# Mutating an antibody Fv against a DUF4326 protein

The target is a DUF4326 domain-containing protein from Micromonosporaceae: MGAQSRVRVQGDLYHPVVPSGAVYVGRQGFGLRRSPWANPFSLRSHDRAEALRLYRQWLVGQPALVERARQELAGKQLACWCHVEDACHADVLAEIIG

The starting binder is an antibody Fv: VH: EVQLVQSGAEVKKPGASVKVSCKASGYTFIFSLMHWVRQAPGQGLEWIGGIDPSTGKAFYRRKFQGRVTMTADTSTSTVYMELSSLRSEDTAVYYCARLSLGEFLLDYWGQGTLVTVSS VL: DVQVTQSPSSLSASVGDRVTITCRSSESLLADDGINLLSWYLHKPGKAPQLLIYEASSRVSGVPDRFSGSGSGTDFTLTISSLQPEDFATYYCQQYNPMPVTFGQGTKVEIK

Predicted structure:
Amino acid sequence: MGAQSRVRVQGDLYHPVVPSGAVYVGRQGFGLRRSPWANPFSLRSHDRAEALRLYRQWLVGQPALVERARQELAGKQLACWCHVEDACHADVLAEIIG
Amino acid sequence: EVQLVQSGAEVKKPGASVKVSCKASGYTFIFSLMHWVRQAPGQGLEWIGGIDPSTGKAFYRRKFQGRVTMTADTSTSTVYMELSSLRSEDTAVYYCARLSLGEFLLDYWGQGTLVTVSS
Amino acid sequence: DVQVTQSPSSLSASVGDRVTITCRSSESLLADDGINLLSWYLHKPGKAPQLLIYEASSRVSGVPDRFSGSGSGTDFTLTISSLQPEDFATYYCQQYNPMPVTFGQGTKVEIK
């Protein structure tokens, strides 16, 4: 519960650092592999609120993926590129599995 | 809306340097990288490098290492690219382009800056 | 470096024609989850390049549906189903993983 939080990928895009004890939940790029929980709804096609609404619907429609997240992500920080002030798919993921 | 506005055209002699500016608006400047891409006459697009405005760290294509410097001024939301030891083959239109974090796309581009190198 | 090579280098077409441009990558652009890391751009002289297609087949919001992208792995296609006067331009494919970012040499679409 209190251990399930979001953290931003550290370093920079050219030299990304996933903090120890965190799991990356973003798209593939610059040496980071795409997470099964990455948001498939691009900000190139959707505004942020709509992308997050669609992400929630997409995720909850996949009970096996949600159960896998509860098993693999429990107690770990969720790392993504969003700044902590921005709404992010990692927040939605944490909410659903918590 | 996102806008990238570049400085005006430049005419330079071989051996000189040029510094091109790119002022960003419509988004939080430090949340995205800024890349630079050029197009020489009759040629395609060529990536030069990029800078992370949040850290000031830059990464340059090997071809340009030692001749290019990129800097960012967060107080004015402006990125600069300086290219030194200019040659005629550096004549090109230079573009700044935003790289979206999380999606890694060059989604918004500046209008371009023509740099002409002639003796 | 990953090379992306376009074909043809140029073509002549009339308004209303179907236009097909291919892009071939020297290495697979297919990510572990089935996403292809390839973009298509439109570029007119004196204008900024414009992103049309991302992830091989996804249109940017506001891009007309006459533009479509397809393909996977190493072979990709941009199709314009019915060419319009504003579509005469140079088109570039671009890969964006791994670094460095590389572009195709471009395909110039000219009025016949």

Binder residues are marked HC (heavy chain) or LC (light chain), and unmarked residues belong to the target. Numbering is sequential along each chain and follows no antibody scheme. None of these binders has been made or assayed, so all structures and binding effects are predictions.

The site has two kinds of surface. Target L13, Y14, F30 and W81 offer aliphatic and aromatic side chains, which meet hydrophobic residues of the Fv. Target R27, R33, R34 and R44 offer positive charges, which meet its carboxylates. Each variant is compared with the parent sequence, meaning the best design up to that point.

## 1. HC F104L

With HC F104L, predicted binding is far weaker. In the parent sequence, this CDR-H3 phenylalanine lies against target R27, Q28, G29, F30 and W81, whereas the variant cannot be placed reliably on the target. Leucine is also hydrophobic, so the position probably depends on the size and flat face of the ring.

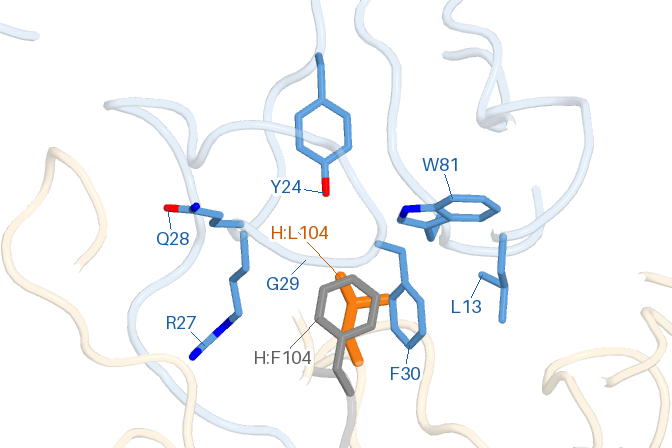
HC F104L is shown with the old side chain in gray, the new one in orange, and target L13, Y24, R27, Q28, G29, F30 and W81 in blue. The close-ups each come from a single predicted structure, whose polar contacts are dashed; the text counts only contacts that most of the models share.

## 2. HC D52N

The HC D52N variant ranks far lower. The CDR-H2 aspartate has no consistent target contact in the parent sequence, and the variant's binding mode is uncertain, so contacts do not explain the loss. Asparagine keeps the shape but removes the charge, which suggests that the carboxylate matters.

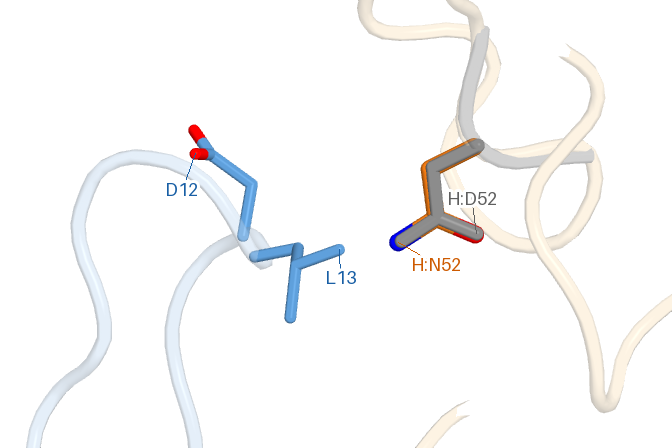
HC D52N appears with target D12 and L13.

## 3. LC R59L

LC R59L leaves predicted binding about the same and is not carried forward. Arginine and leucine both merely graze target S45 from CDR-L2. A side chain so peripheral can apparently lose its charge at little cost.

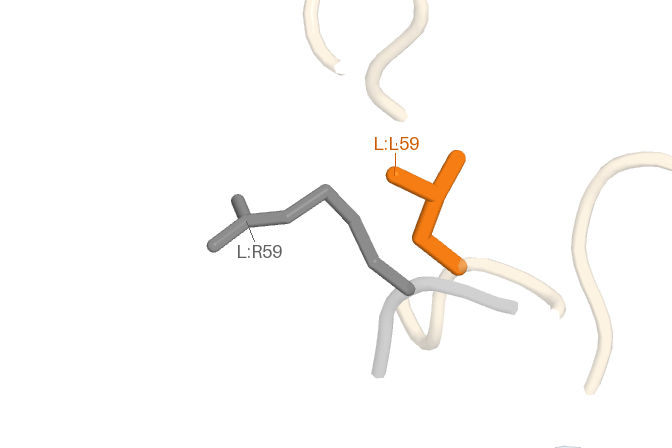
LC R59L is shown with no target residue close enough to draw.

## 4. HC D107W

The modelled interface deteriorates sharply with HC D107W. The CDR-H3 aspartate rests against target R44 and forms a salt bridge with it, while the variant yields no dependable complex. Tryptophan both removes the charge and adds a bulky ring, and either could be responsible.

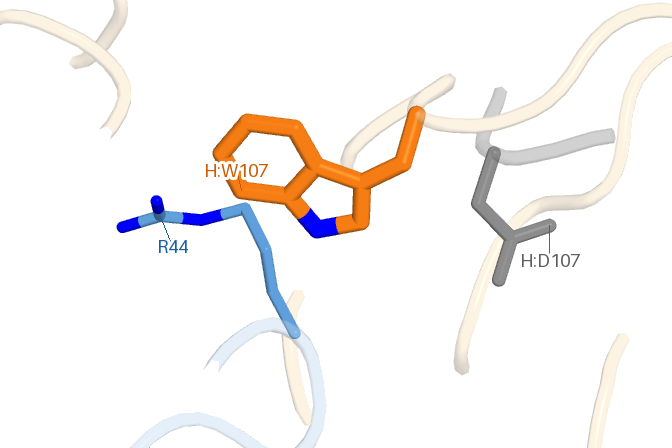
HC D107W is drawn beside target R44.

## 5. HC E103G

HC E103G is predicted to bind much worse. This CDR-H3 glutamate contacts target R27, S42 and L43, hydrogen-bonds to S42 and the L43 backbone, and forms a salt bridge with R44. Glycine has no side chain to do this work and may also loosen the loop. The variant has no well-defined placement.

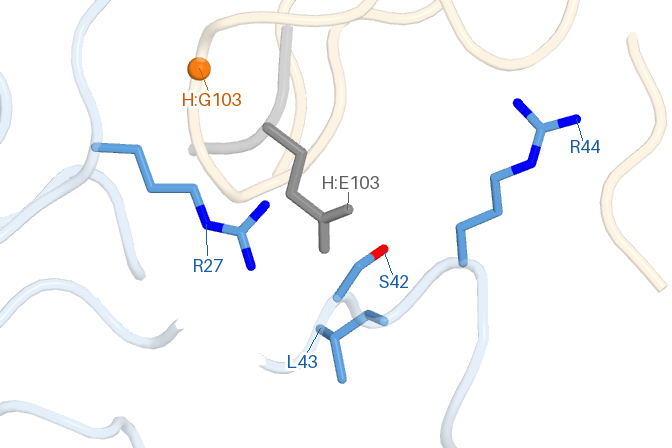
HC E103G is shown among target R27, S42, L43 and R44.

## 6. HC L99R

Predicted binding is much weaker after HC L99R. The CDR-H3 leucine sits against the ring of target F30, and with arginine the model no longer settles on a complex. A long, charged side chain is probably a poor substitute in this nonpolar contact, particularly at a site already rich in arginine.

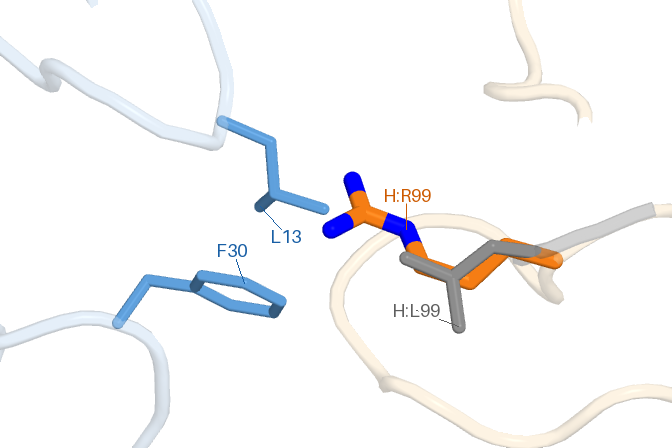
HC L99R is laid onto the pose of the parent sequence, beside target L13 and F30.

## 7. HC D107E

HC D107E ranks far below the parent sequence. Glutamate retains the charge that aspartate pairs with target R44, yet the variant cannot be positioned with confidence. The side chains differ by a single methylene group, so the salt bridge or the surrounding loop seems to require the shorter reach of aspartate.

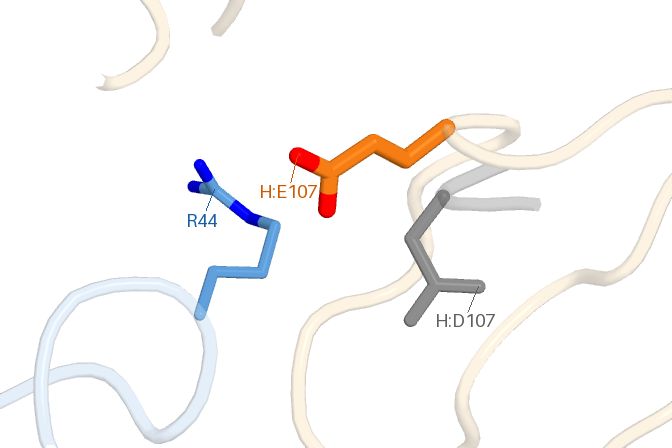
HC D107E appears next to target R44.

## 8. HC L101K

With HC L101K, the modelled interface deteriorates severely. Leucine at this CDR-H3 position lies against target W81, while the lysine variant has no reliable binding geometry. A branched hydrocarbon suits the indole surface, and lysine would probably pay a penalty for drawing its charge out of water.

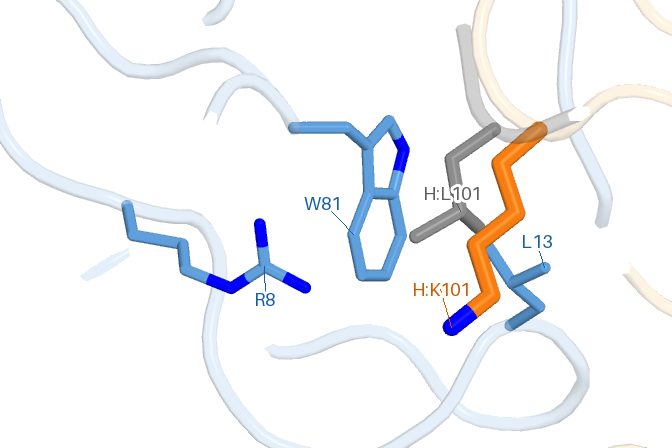
HC L101K is shown with target R8, L13 and W81.

## 9. HC D107Q

The HC D107Q variant is predicted to bind far worse. Neutral glutamine cannot reproduce the aspartate's salt bridge to target R44, and no convincing complex emerges. Together with the tryptophan and glutamate variants, this suggests that the position needs a short side chain, and probably the negative charge as well.

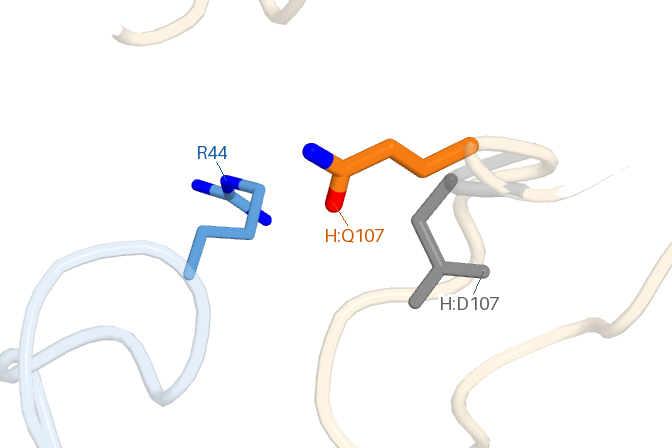
HC D107Q is drawn with target R44.

## 10. LC N97P

LC N97P makes predicted binding far weaker. The CDR-L3 asparagine only brushes target Q28, G29 and F30, and the variant's placement is unresolved. Such light contacts hardly explain the loss. Proline restricts the backbone and lacks an amide hydrogen, so a distorted loop is a plausible cause.

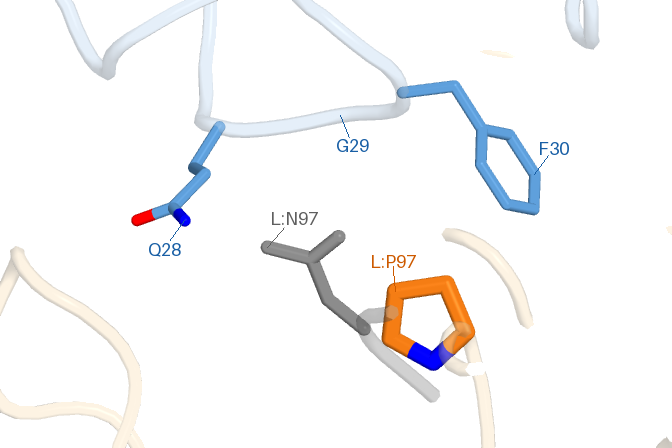
LC N97P is shown near target Q28, G29 and F30.

## 11. HC L105W

The design ranks much lower with HC L105W. This CDR-H3 leucine lies against target R44, which also pairs with HC E103 and HC D107. The variant gives no trustworthy structure of the complex, but an indole may be too large to fit without disturbing that arrangement.

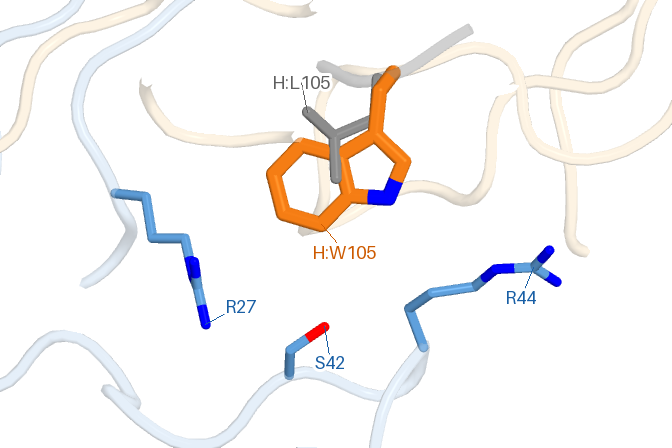
HC L105W appears with target R27, S42 and R44.

## 12. LC L37I

LC L37I is predicted to bind worse. The CDR-L1 leucine makes only glancing contact with target Q28, and the variant's orientation on the target is uncertain, so contacts offer little explanation. Isoleucine branches closer to the backbone and might alter packing within the Fv.

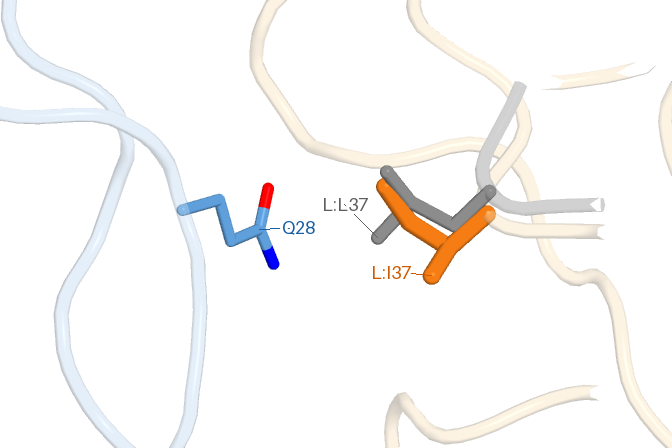
LC L37I is drawn beside target Q28.

## 13. HC L33E

The modelled interface deteriorates greatly with HC L33E. In the parent sequence, this CDR-H1 leucine meets target L13, whereas the variant finds no secure placement. Glutamate probably brings a carboxylate against a hydrocarbon side chain that can offer it neither a countercharge nor a hydrogen bond. The parent sequence is still the starting design.

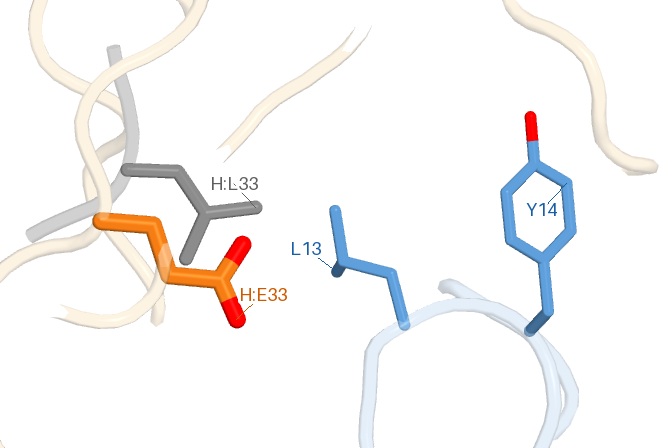
HC L33E is shown with target L13 and Y14.

## 14. HC K57H

HC K57H is predicted to bind better and joins the parent sequence. The CDR-H2 lysine has no lasting target contact, but histidine rests against target D12 and hydrogen-bonds to it. Elsewhere, HC F59 gains contact with D12, LC M99 with L13, and LC V101 with F30. Although lysine looks like the natural partner for an aspartate, the more rigid imidazole may hold a hydrogen-bonding group in place more effectively.

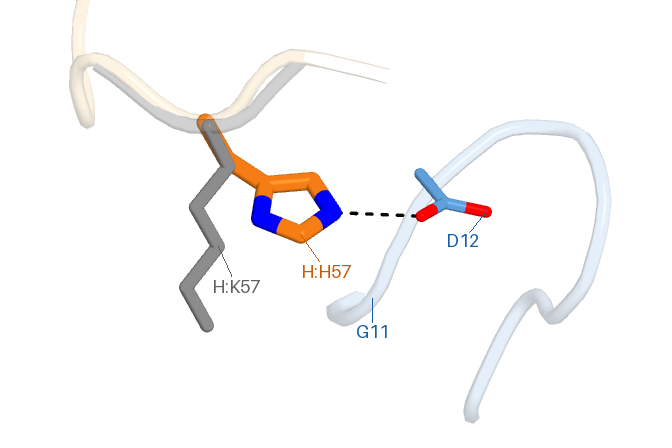
HC K57H is shown near target G11 and D12, with the old binder laid onto the new pose.

## 15. HC G102E

The modelled interface improves with HC G102E, and the mutation is carried forward. Glycine contributes a backbone hydrogen bond from CDR-H3 to target R27. Glutamate instead lies along L43 and C82 and forms a salt bridge with R48, while HC Y60 gains a backbone hydrogen bond to Y14. The new carboxylate also comes close to the like charge of target D86, but the added contacts apparently outweigh any repulsion.

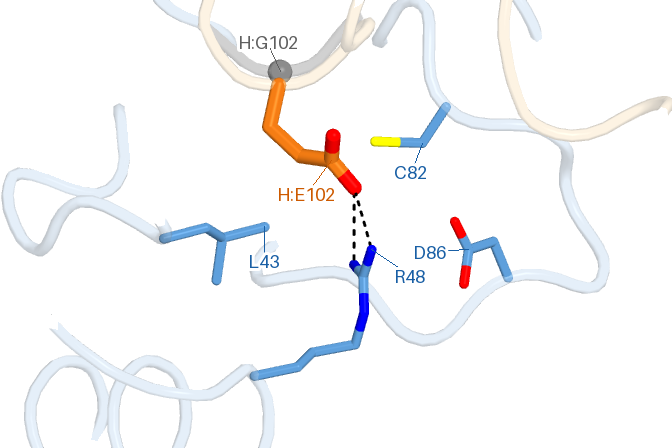
HC G102E appears among target L43, R48, C82 and D86.

## 16. LC I35S

The LC I35S variant ranks about level with the parent sequence, which stays as it is. Neither isoleucine nor serine keeps a contact with the target from this CDR-L1 position. That probably explains why a marked change in size and polarity has so little effect.

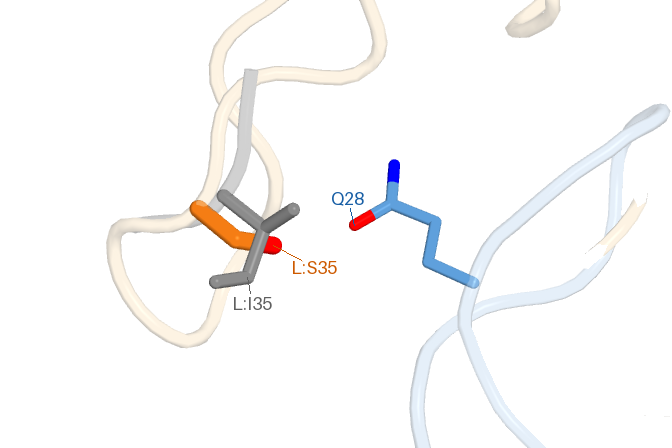
LC I35S is drawn with target Q28.

## 17. HC L105Y

Predicted binding is far weaker with HC L105Y, so leucine stays. Tyrosine still lies against target R44, but both HC E103 and HC D107 lose their salt bridges to that arginine. HC E103 pairs with target R27 instead, and the like charge of HC R98 is no longer near R44, yet these changes do not compensate. As with tryptophan, a large ring seems to disrupt the network around R44.

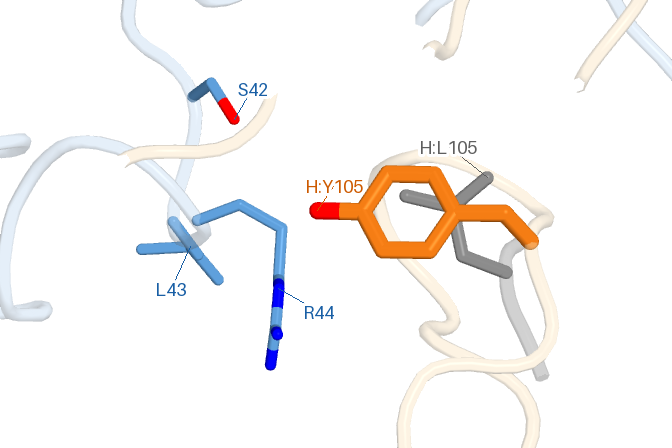
HC L105Y is shown beside target S42, L43 and R44.

## 18. LC P98V

LC P98V ranks higher and is kept. The CDR-L3 proline has no persistent target contact, and valine only skims F30. Meanwhile, HC E103 loses its packing against L43 and HC F104 its packing against R27, so the contacts do not account for the gain. Releasing the proline's backbone constraint may let the loop sit more comfortably.

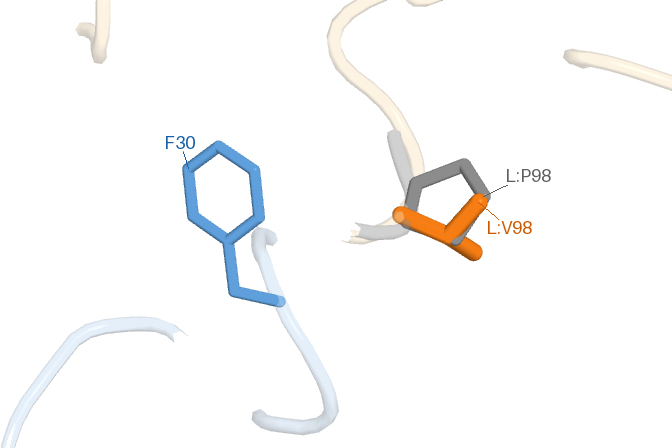
LC P98V appears next to target F30.

## The final design

The best design of the series carries HC K57H, HC G102E and LC P98V. It ranks far higher than the starting design, and its interface is predicted with confidence.

Its sequence is: VH: EVQLVQSGAEVKKPGASVKVSCKASGYTFIFSLMHWVRQAPGQGLEWIGGIDPSTGHAFYRRKFQGRVTMTADTSTSTVYMELSSLRSEDTAVYYCARLSLEEFLLDYWGQGTLVTVSS VL: DVQVTQSPSSLSASVGDRVTITCRSSESLLADDGINLLSWYLHKPGKAPQLLIYEASSRVSGVPDRFSGSGSGTDFTLTISSLQPEDFATYYCQQYNVMPVTFGQGTKVEIK

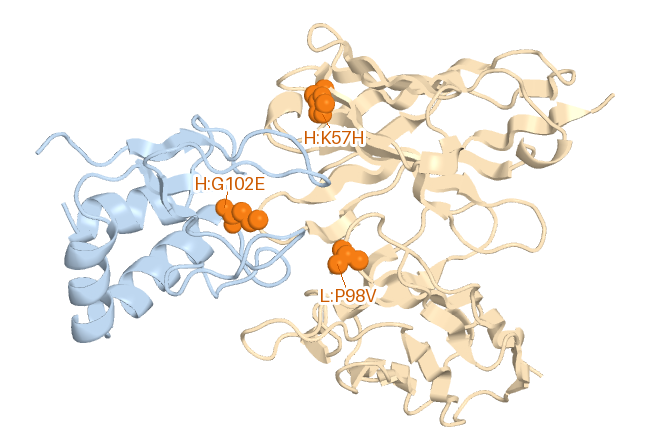
The final complex is shown with the target in pale blue, the binder in pale orange, and the side chains that differ from the start as orange spheres.

## What this target wants from a binder

The predictions favor carboxylates placed precisely against the target's arginines. Target R44 appears central, with salt bridges from HC E103 and HC D107 and a leucine, HC L105, alongside. In the final model, HC E102 also pairs with R48, LC E55 with R27, LC D32 with R33 and LC D33 with R34. HC D52 pairs with R8 there, which may help explain why asparagine fares poorly in its place.

On the nonpolar surface, the predictions favor an aromatic ring at HC 104 against target G29, F30 and W81. They also favor leucines at HC 33 and HC 101, against L13 and W81 respectively, and at HC 99, which meets F30 in the starting model. Histidine is preferred to lysine at HC 57, opposite D12, and valine to proline at LC 98.

The models disfavor putting charges in place of those leucines, shrinking HC F104, removing the side chain of HC E103, or placing a large aromatic residue at HC 105. Even conservative mutations can be costly, as HC D107E shows. Sparse contact is no guarantee of tolerance either: LC R59L and LC I35S leave predicted binding about the same, but LC N97P and LC L37I weaken it, perhaps because those positions help shape the binding loops.